Designing a nanobody against a molybdopterin synthase sulfur carrier subunit

The target is a bacterial molybdopterin synthase sulfur carrier subunit: MNLTIKYYAFLRDKAGVSSEVIDVDIRTAEELYNLLNEKYQFQIDKSQLRVAVNDEFVDFNTSLVGNDKVVFIPPVAGG

The starting nanobody, numbered sequentially and not by an antibody scheme, is: DVQLQASGGGSVQAGGSLRLSCVASQNISRMDLLGWYRQVPGSQRERVALIFQGEPEYAGSVEGRFTISRDNAKNSIYLQMNNLKPEDSAVYYCRAVRGGGYWGQGTQVTVSS

Every structure and every verdict on binding here comes from prediction, and none has been measured.

What happens with L33F, which enlarges a CDR1 leucine that rests against L35, E38 and K39 on the target's helix?

Prediction: The variant ranks far lower than the starting design, which remains the baseline, the best design so far. No dependable binding pose emerges. A rigid phenyl ring is probably a poor fit for the space that the branched leucine fills.

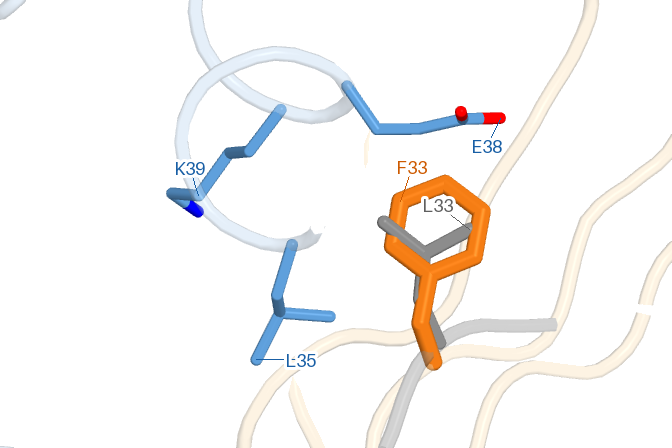
L33F is shown with target L35, E38 and K39, the old side chain in gray, the new one in orange and the target residues in blue. Here and below, any dashes link polar atoms that lie close in one sampled model; a bond that most other predictions lack is treated as absent in the text.

In the binder's CDR2, F52 lies against target L35 and K39. How does F52P fare?

Prediction: It ranks far lower, with no reliable placement on the target, and F52 stays. Proline removes the aromatic surface and restricts the backbone, so lost packing and a distorted loop could both contribute.

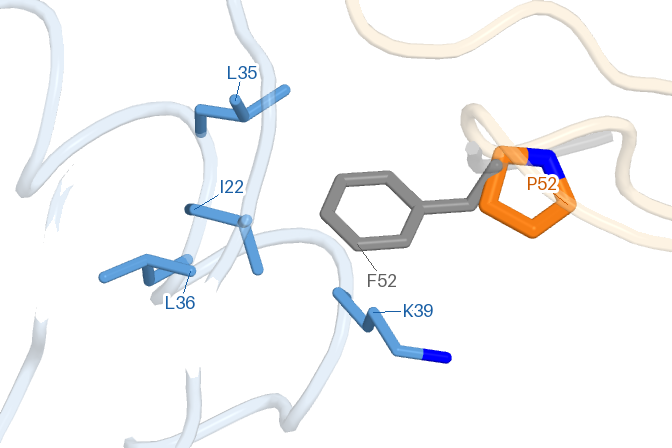
F52P is laid onto the earlier design's pose, beside target I22, L35, L36 and K39.

What if the ring facing target L35 and K39 becomes an imidazole, through F52H?

Prediction: This also ranks far lower and is dropped, its pose uncertain. Histidine is aromatic but smaller and more polar than phenylalanine, and it likely makes a poorer cover for a leucine and the hydrocarbon stem of a lysine.

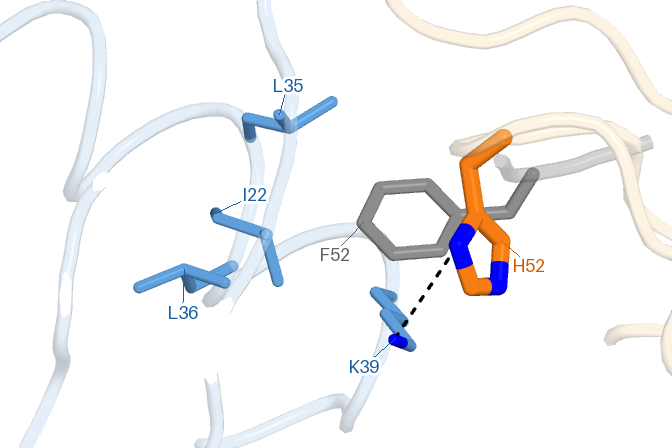
F52H is shown with target I22, L35, L36 and K39.

In CDR3, the binder's R95 forms a salt bridge with target E38. What does a short hydrophobic side chain, R95V, do there?

Prediction: The design ranks lower, so arginine is retained. Valine makes no lasting contact with the target. Elsewhere, binder Y37 gains a hydrogen bond to the backbone of target E38 and binder W103 settles against that glutamate, but these apparently do not repay the lost charge pair.

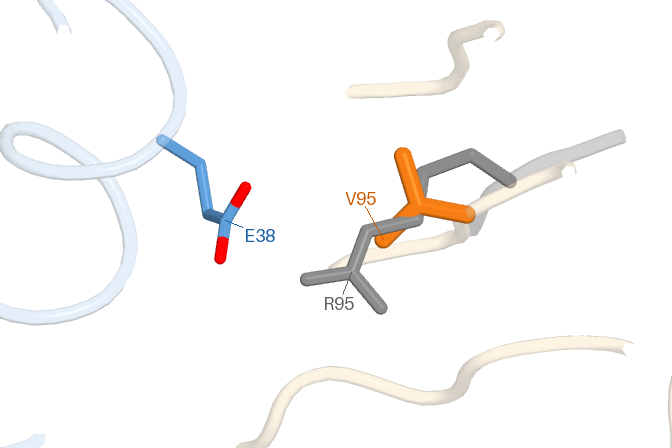
R95V is shown beside target E38.

Tyrosine reaches farther than valine and can donate a hydrogen bond. How does R95Y compare with the arginine that pairs with target E38?

Prediction: It ranks far lower and is discarded. No trustworthy pose is found. A plausible reading is that a stiff, neutral ring supplies neither the charge nor the flexibility with which arginine meets the carboxylate.

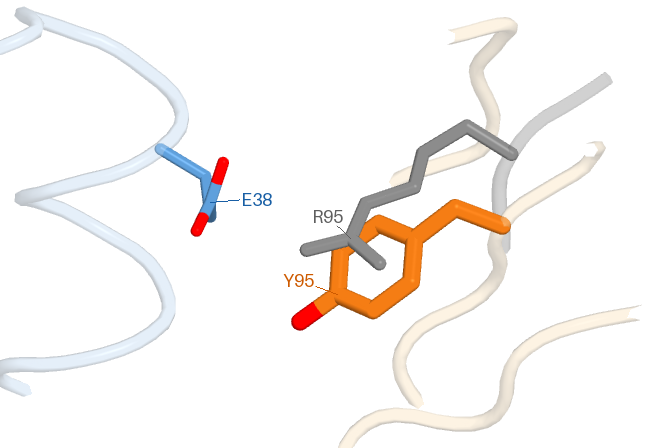
R95Y is shown beside target E38.

R30, in the binder's CDR1, only grazes D25 in a target loop. What follows from R30Y?

Prediction: The mutant ranks lower, its pose is unresolved, and the baseline holds. So light a contact hardly explains the drop, although arginine may offer some longer-range attraction to the acidic D25.

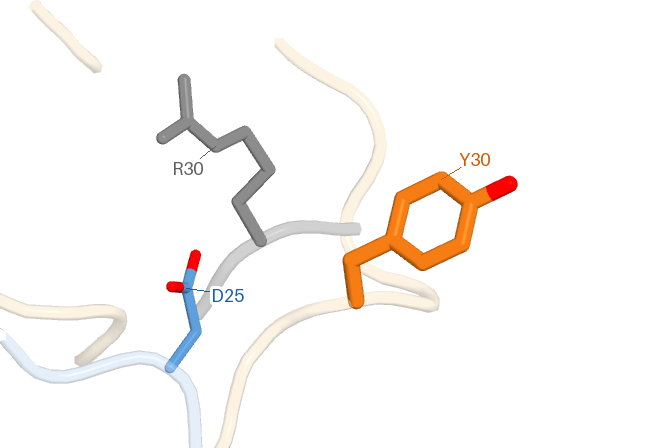
R30Y is shown near target D25.

This round combines F52L and V97T. Binder F52 meets target L35 and K39, while V97 in CDR3 also leans on L35. Where does the pair rank?

Prediction: Far lower, without a convincing pose, and neither mutation is kept. Leucine gives up the flat ring, and threonine puts a hydroxyl where a methyl group was. Either could spoil the hydrophobic cover over target L35, and their effects cannot be separated here.

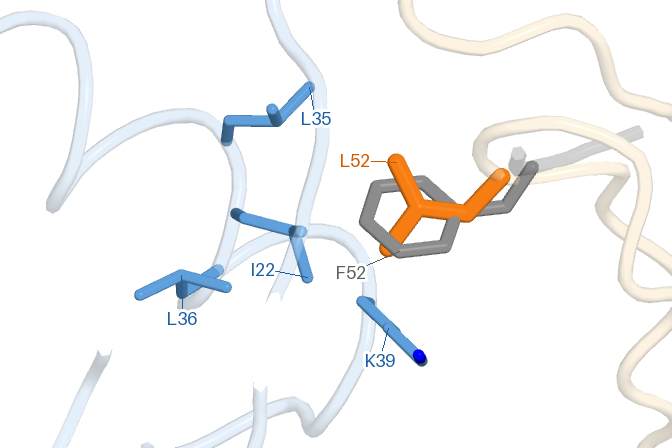
F52L is shown with target I22, L35, L36 and K39.

Suppose the binder arginine that brushes target D25 becomes small and polar. What does R30T bring?

Prediction: It ranks lower and is set aside, with the binding geometry in doubt. A large and a small neutral replacement now behave alike, which hints that charge or some effect on CDR1 shape matters more than size.

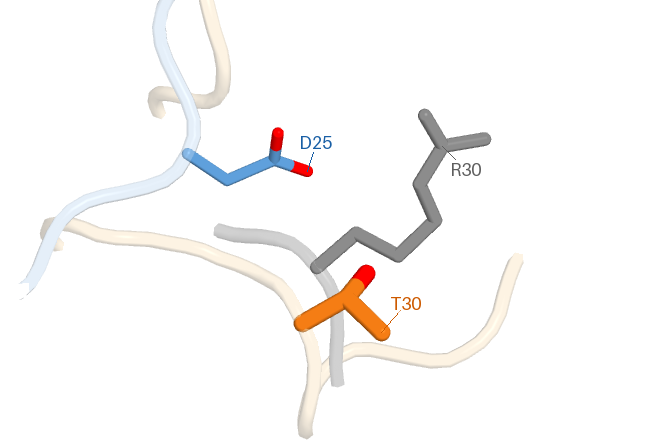
R30T is shown near target D25.

What about R95N, which offers a short, neutral amide in place of the binder's salt bridge to target E38?

Prediction: The variant ranks lower, and R95 remains. The complex cannot be placed with confidence. Asparagine can form hydrogen bonds, but it presumably lacks the reach and positive charge that suit this glutamate.

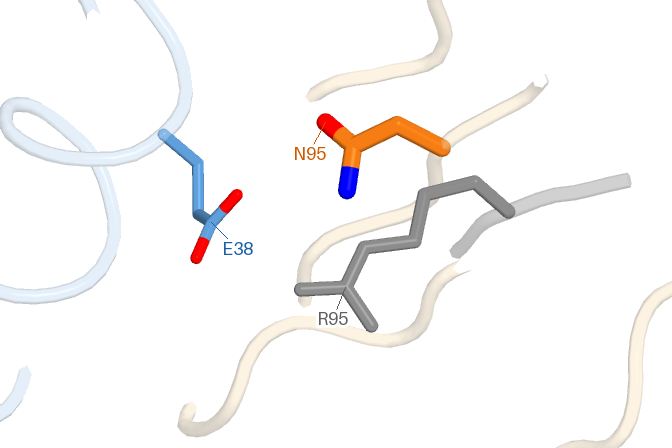
R95N is shown beside target E38.

G100, in the binder's CDR3, has no consistent contact with the target. What is the effect of G100K?

Prediction: The design ranks higher, and G100K joins the baseline. The lysine has no consistent contact either, so direct interactions do not explain the gain. Replacing glycine may restrain the loop, or added positive charge may suit a site rich in acidic residues.

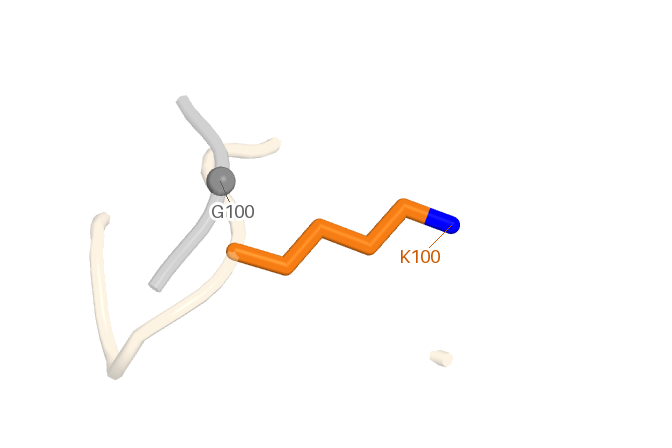
G100K is shown, with no target residue close enough to draw.

Y58 in CDR2 likewise makes no sustained contact with the target. With K100 in place, how does Y58V compare?

Prediction: It ranks higher, so the baseline now carries V58 and K100. Valine also stays off the target, and the contacts offer no reason for the result. An indirect effect is conceivable, since the neighbouring binder residue E57 pairs with target K39.

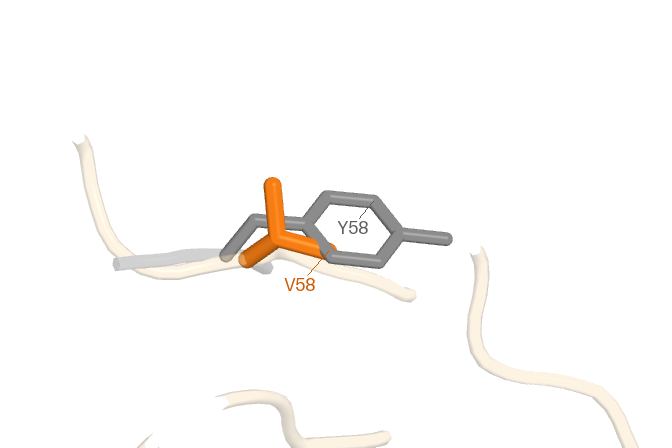
Y58V is shown, with no target residue close enough to draw.

What happens when R30H and R95L come together, replacing the binder arginine that skims target D25 and the one that bridges to target E38?

Prediction: The combination ranks lower and is not adopted. H30 has no steady partner, while L95 lies against target E38 with no charge to offer. Binder Y37 trades its hydrogen bond with the E38 side chain for one with the backbone, and binder F52 picks up target V24. Binder R47 loses a hydrogen bond that it makes to the E38 backbone in the baseline, and binder R98 comes away from target D25. The missing salt bridge is a likely cause, though this round isolates neither mutation.

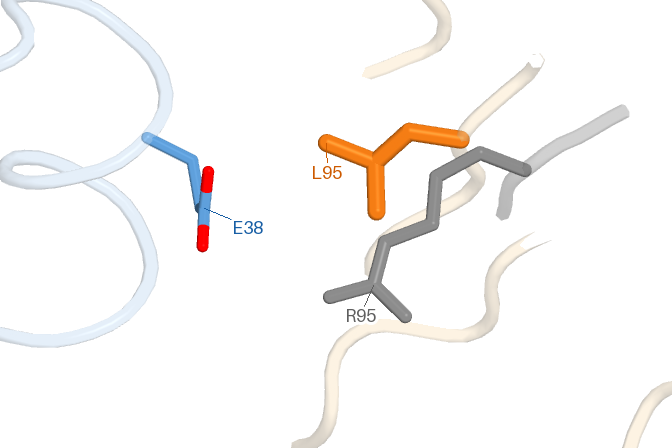
R95L is shown beside target E38.

Binder D32 in CDR1 sits against target V24, D25 and L35 and hydrogen-bonds to the D25 backbone. Binder Q53 in CDR2 touches target I22 and hydrogen-bonds to the D23 backbone. What do D32W and Q53W do together?

Prediction: They rank far lower, yield no credible pose and are both dropped. The bulky indoles may crowd the target's strand and adjoining loop while sacrificing the backbone hydrogen bonds. Either mutation alone might account for the fall.

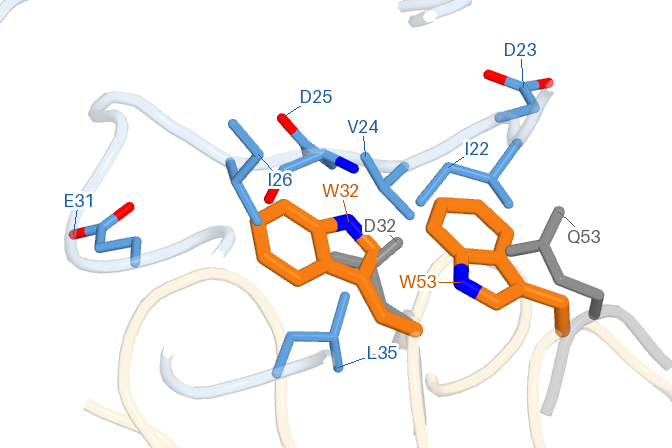
Q53W and D32W are laid onto the earlier design's pose, with target I22, D23, V24, D25, I26, E31 and L35.

Now two binder acids become amides. D32N alters the residue against target V24, D25 and L35, and E55Q alters a CDR2 residue with no regular target contact. How does this round go?

Prediction: It ranks higher, and both mutations enter the baseline. N32 preserves the packing and the hydrogen bond to the target's D25 backbone, while Q55 remains unengaged. Removing negative charge plausibly eases repulsion from target D23 and D25 without changing the fit, but the credit belongs to the pair.

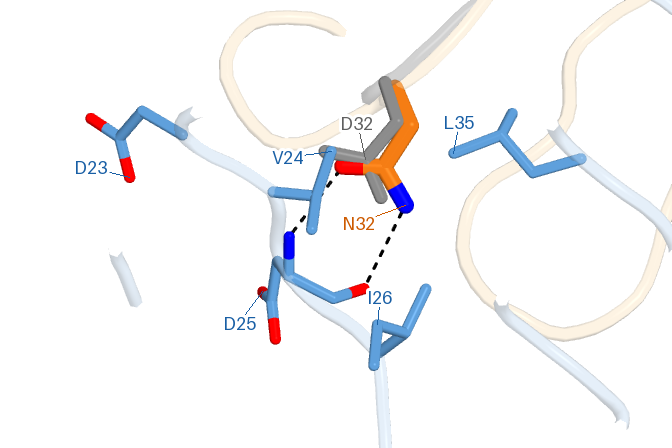
D32N is shown with target D23, V24, D25, I26 and L35.

On this baseline, what comes of L33Q, a polar side chain where the binder's leucine meets target L35, E38 and K39?

Prediction: The result ranks far lower, and leucine stays. Q33 still touches target L35 but no longer rests on E38 or K39. Taken with L33F, this suggests that the position needs both hydrophobic character and a shape close to leucine's.

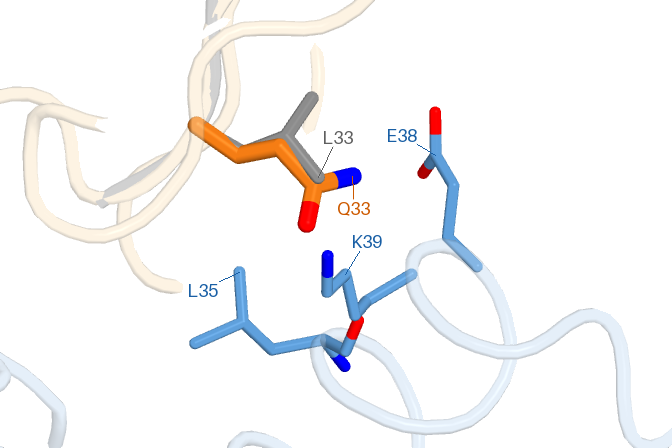
L33Q is shown with target L35, E38 and K39.

Binder R95 still forms its salt bridge with target E38. How does R95N fare now that the baseline has changed?

Prediction: Here it ranks far lower and is again rejected. N95 makes only glancing contact with E38. Binder F52 gains target I22, but binder L50 loses its packing against target K39, as binder R98 does against target D25. The salt bridge may therefore help hold the wider interface in register.

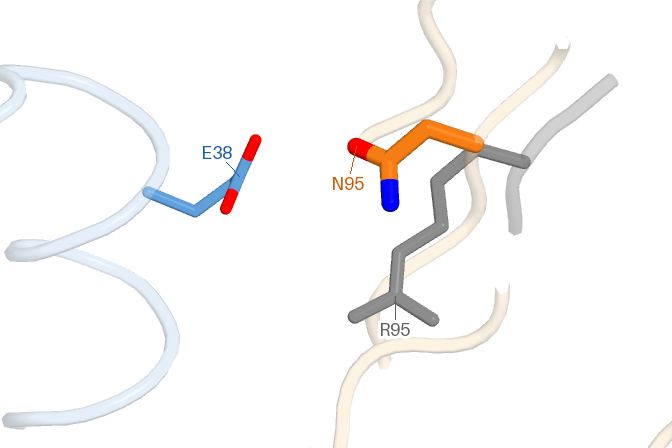
R95N is shown beside target E38.

What does F52Y do, adding a hydroxyl to the binder ring that covers target L35 and K39?

Prediction: It ranks about level with the baseline, which keeps F52. Tyrosine covers the same target residues, although binder L50 loses touch with K39. Set against the other replacements here, this suggests that a six-membered aromatic ring is the useful feature and that the hydroxyl is merely tolerated.

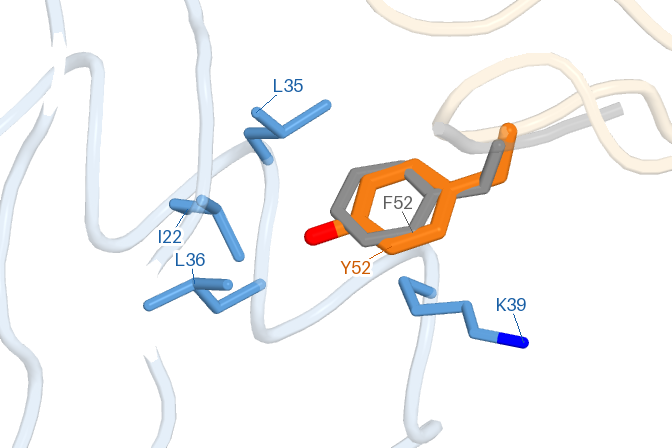
F52Y is shown with target I22, L35, L36 and K39.

Binder Q53 lies against target I22 and hydrogen-bonds to the D23 backbone. What happens when Q53N shortens it by one methylene?

Prediction: The variant ranks lower, so glutamine is kept. N53 only brushes I22 and D23, and the hydrogen bond is gone. Since the amide is unchanged, reach is the likely difference.

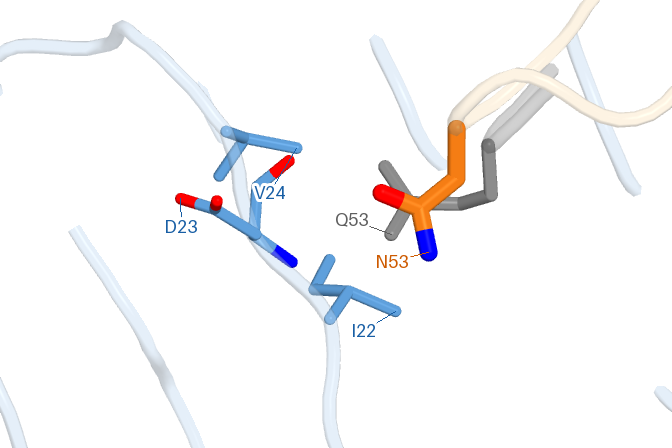
Q53N is shown with target I22, D23 and V24.

The best design overall carries D32N, E55Q, Y58V and G100K. It ranks far higher than the start, and its interface is predicted with confidence. Its sequence is: DVQLQASGGGSVQAGGSLRLSCVASQNISRMNLLGWYRQVPGSQRERVALIFQGQPEVAGSVEGRFTISRDNAKNSIYLQMNNLKPEDSAVYYCRAVRGKGYWGQGTQVTVSS

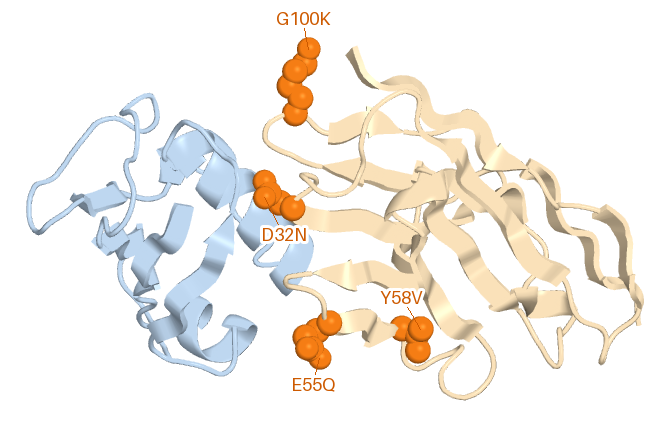
The final complex is shown with the target in pale blue, the binder in pale orange and the side chains that differ from the start as orange spheres.

What, then, does this target want from a binder? Against its helix, the predictions favor leucine at binder position 33 and phenylalanine or tyrosine at 52, both covering target L35 and K39. Complementary charges surround them, with binder R95 paired to target E38 and binder E57 to target K39. In the final model, binder Y37 hydrogen-bonds to E38, binder R47 bonds to the backbone of E38 and K39 while touching target Q41, and binder L50 rests on K39.

Along the target's strand and loop, the predictions favor amides that reach the backbone: binder Q53 for target D23, and binder N32 for target D25, which also forms a salt bridge with binder R98. They favor keeping binder R30 and, away from direct contact, V58 and K100, with less negative charge on the binder a possible theme. They disfavor giving up the arginine at 95, putting a ring or a polar amide at 33, losing the six-membered ring at 52, shortening 53, or placing tryptophans at 32 and 53 together.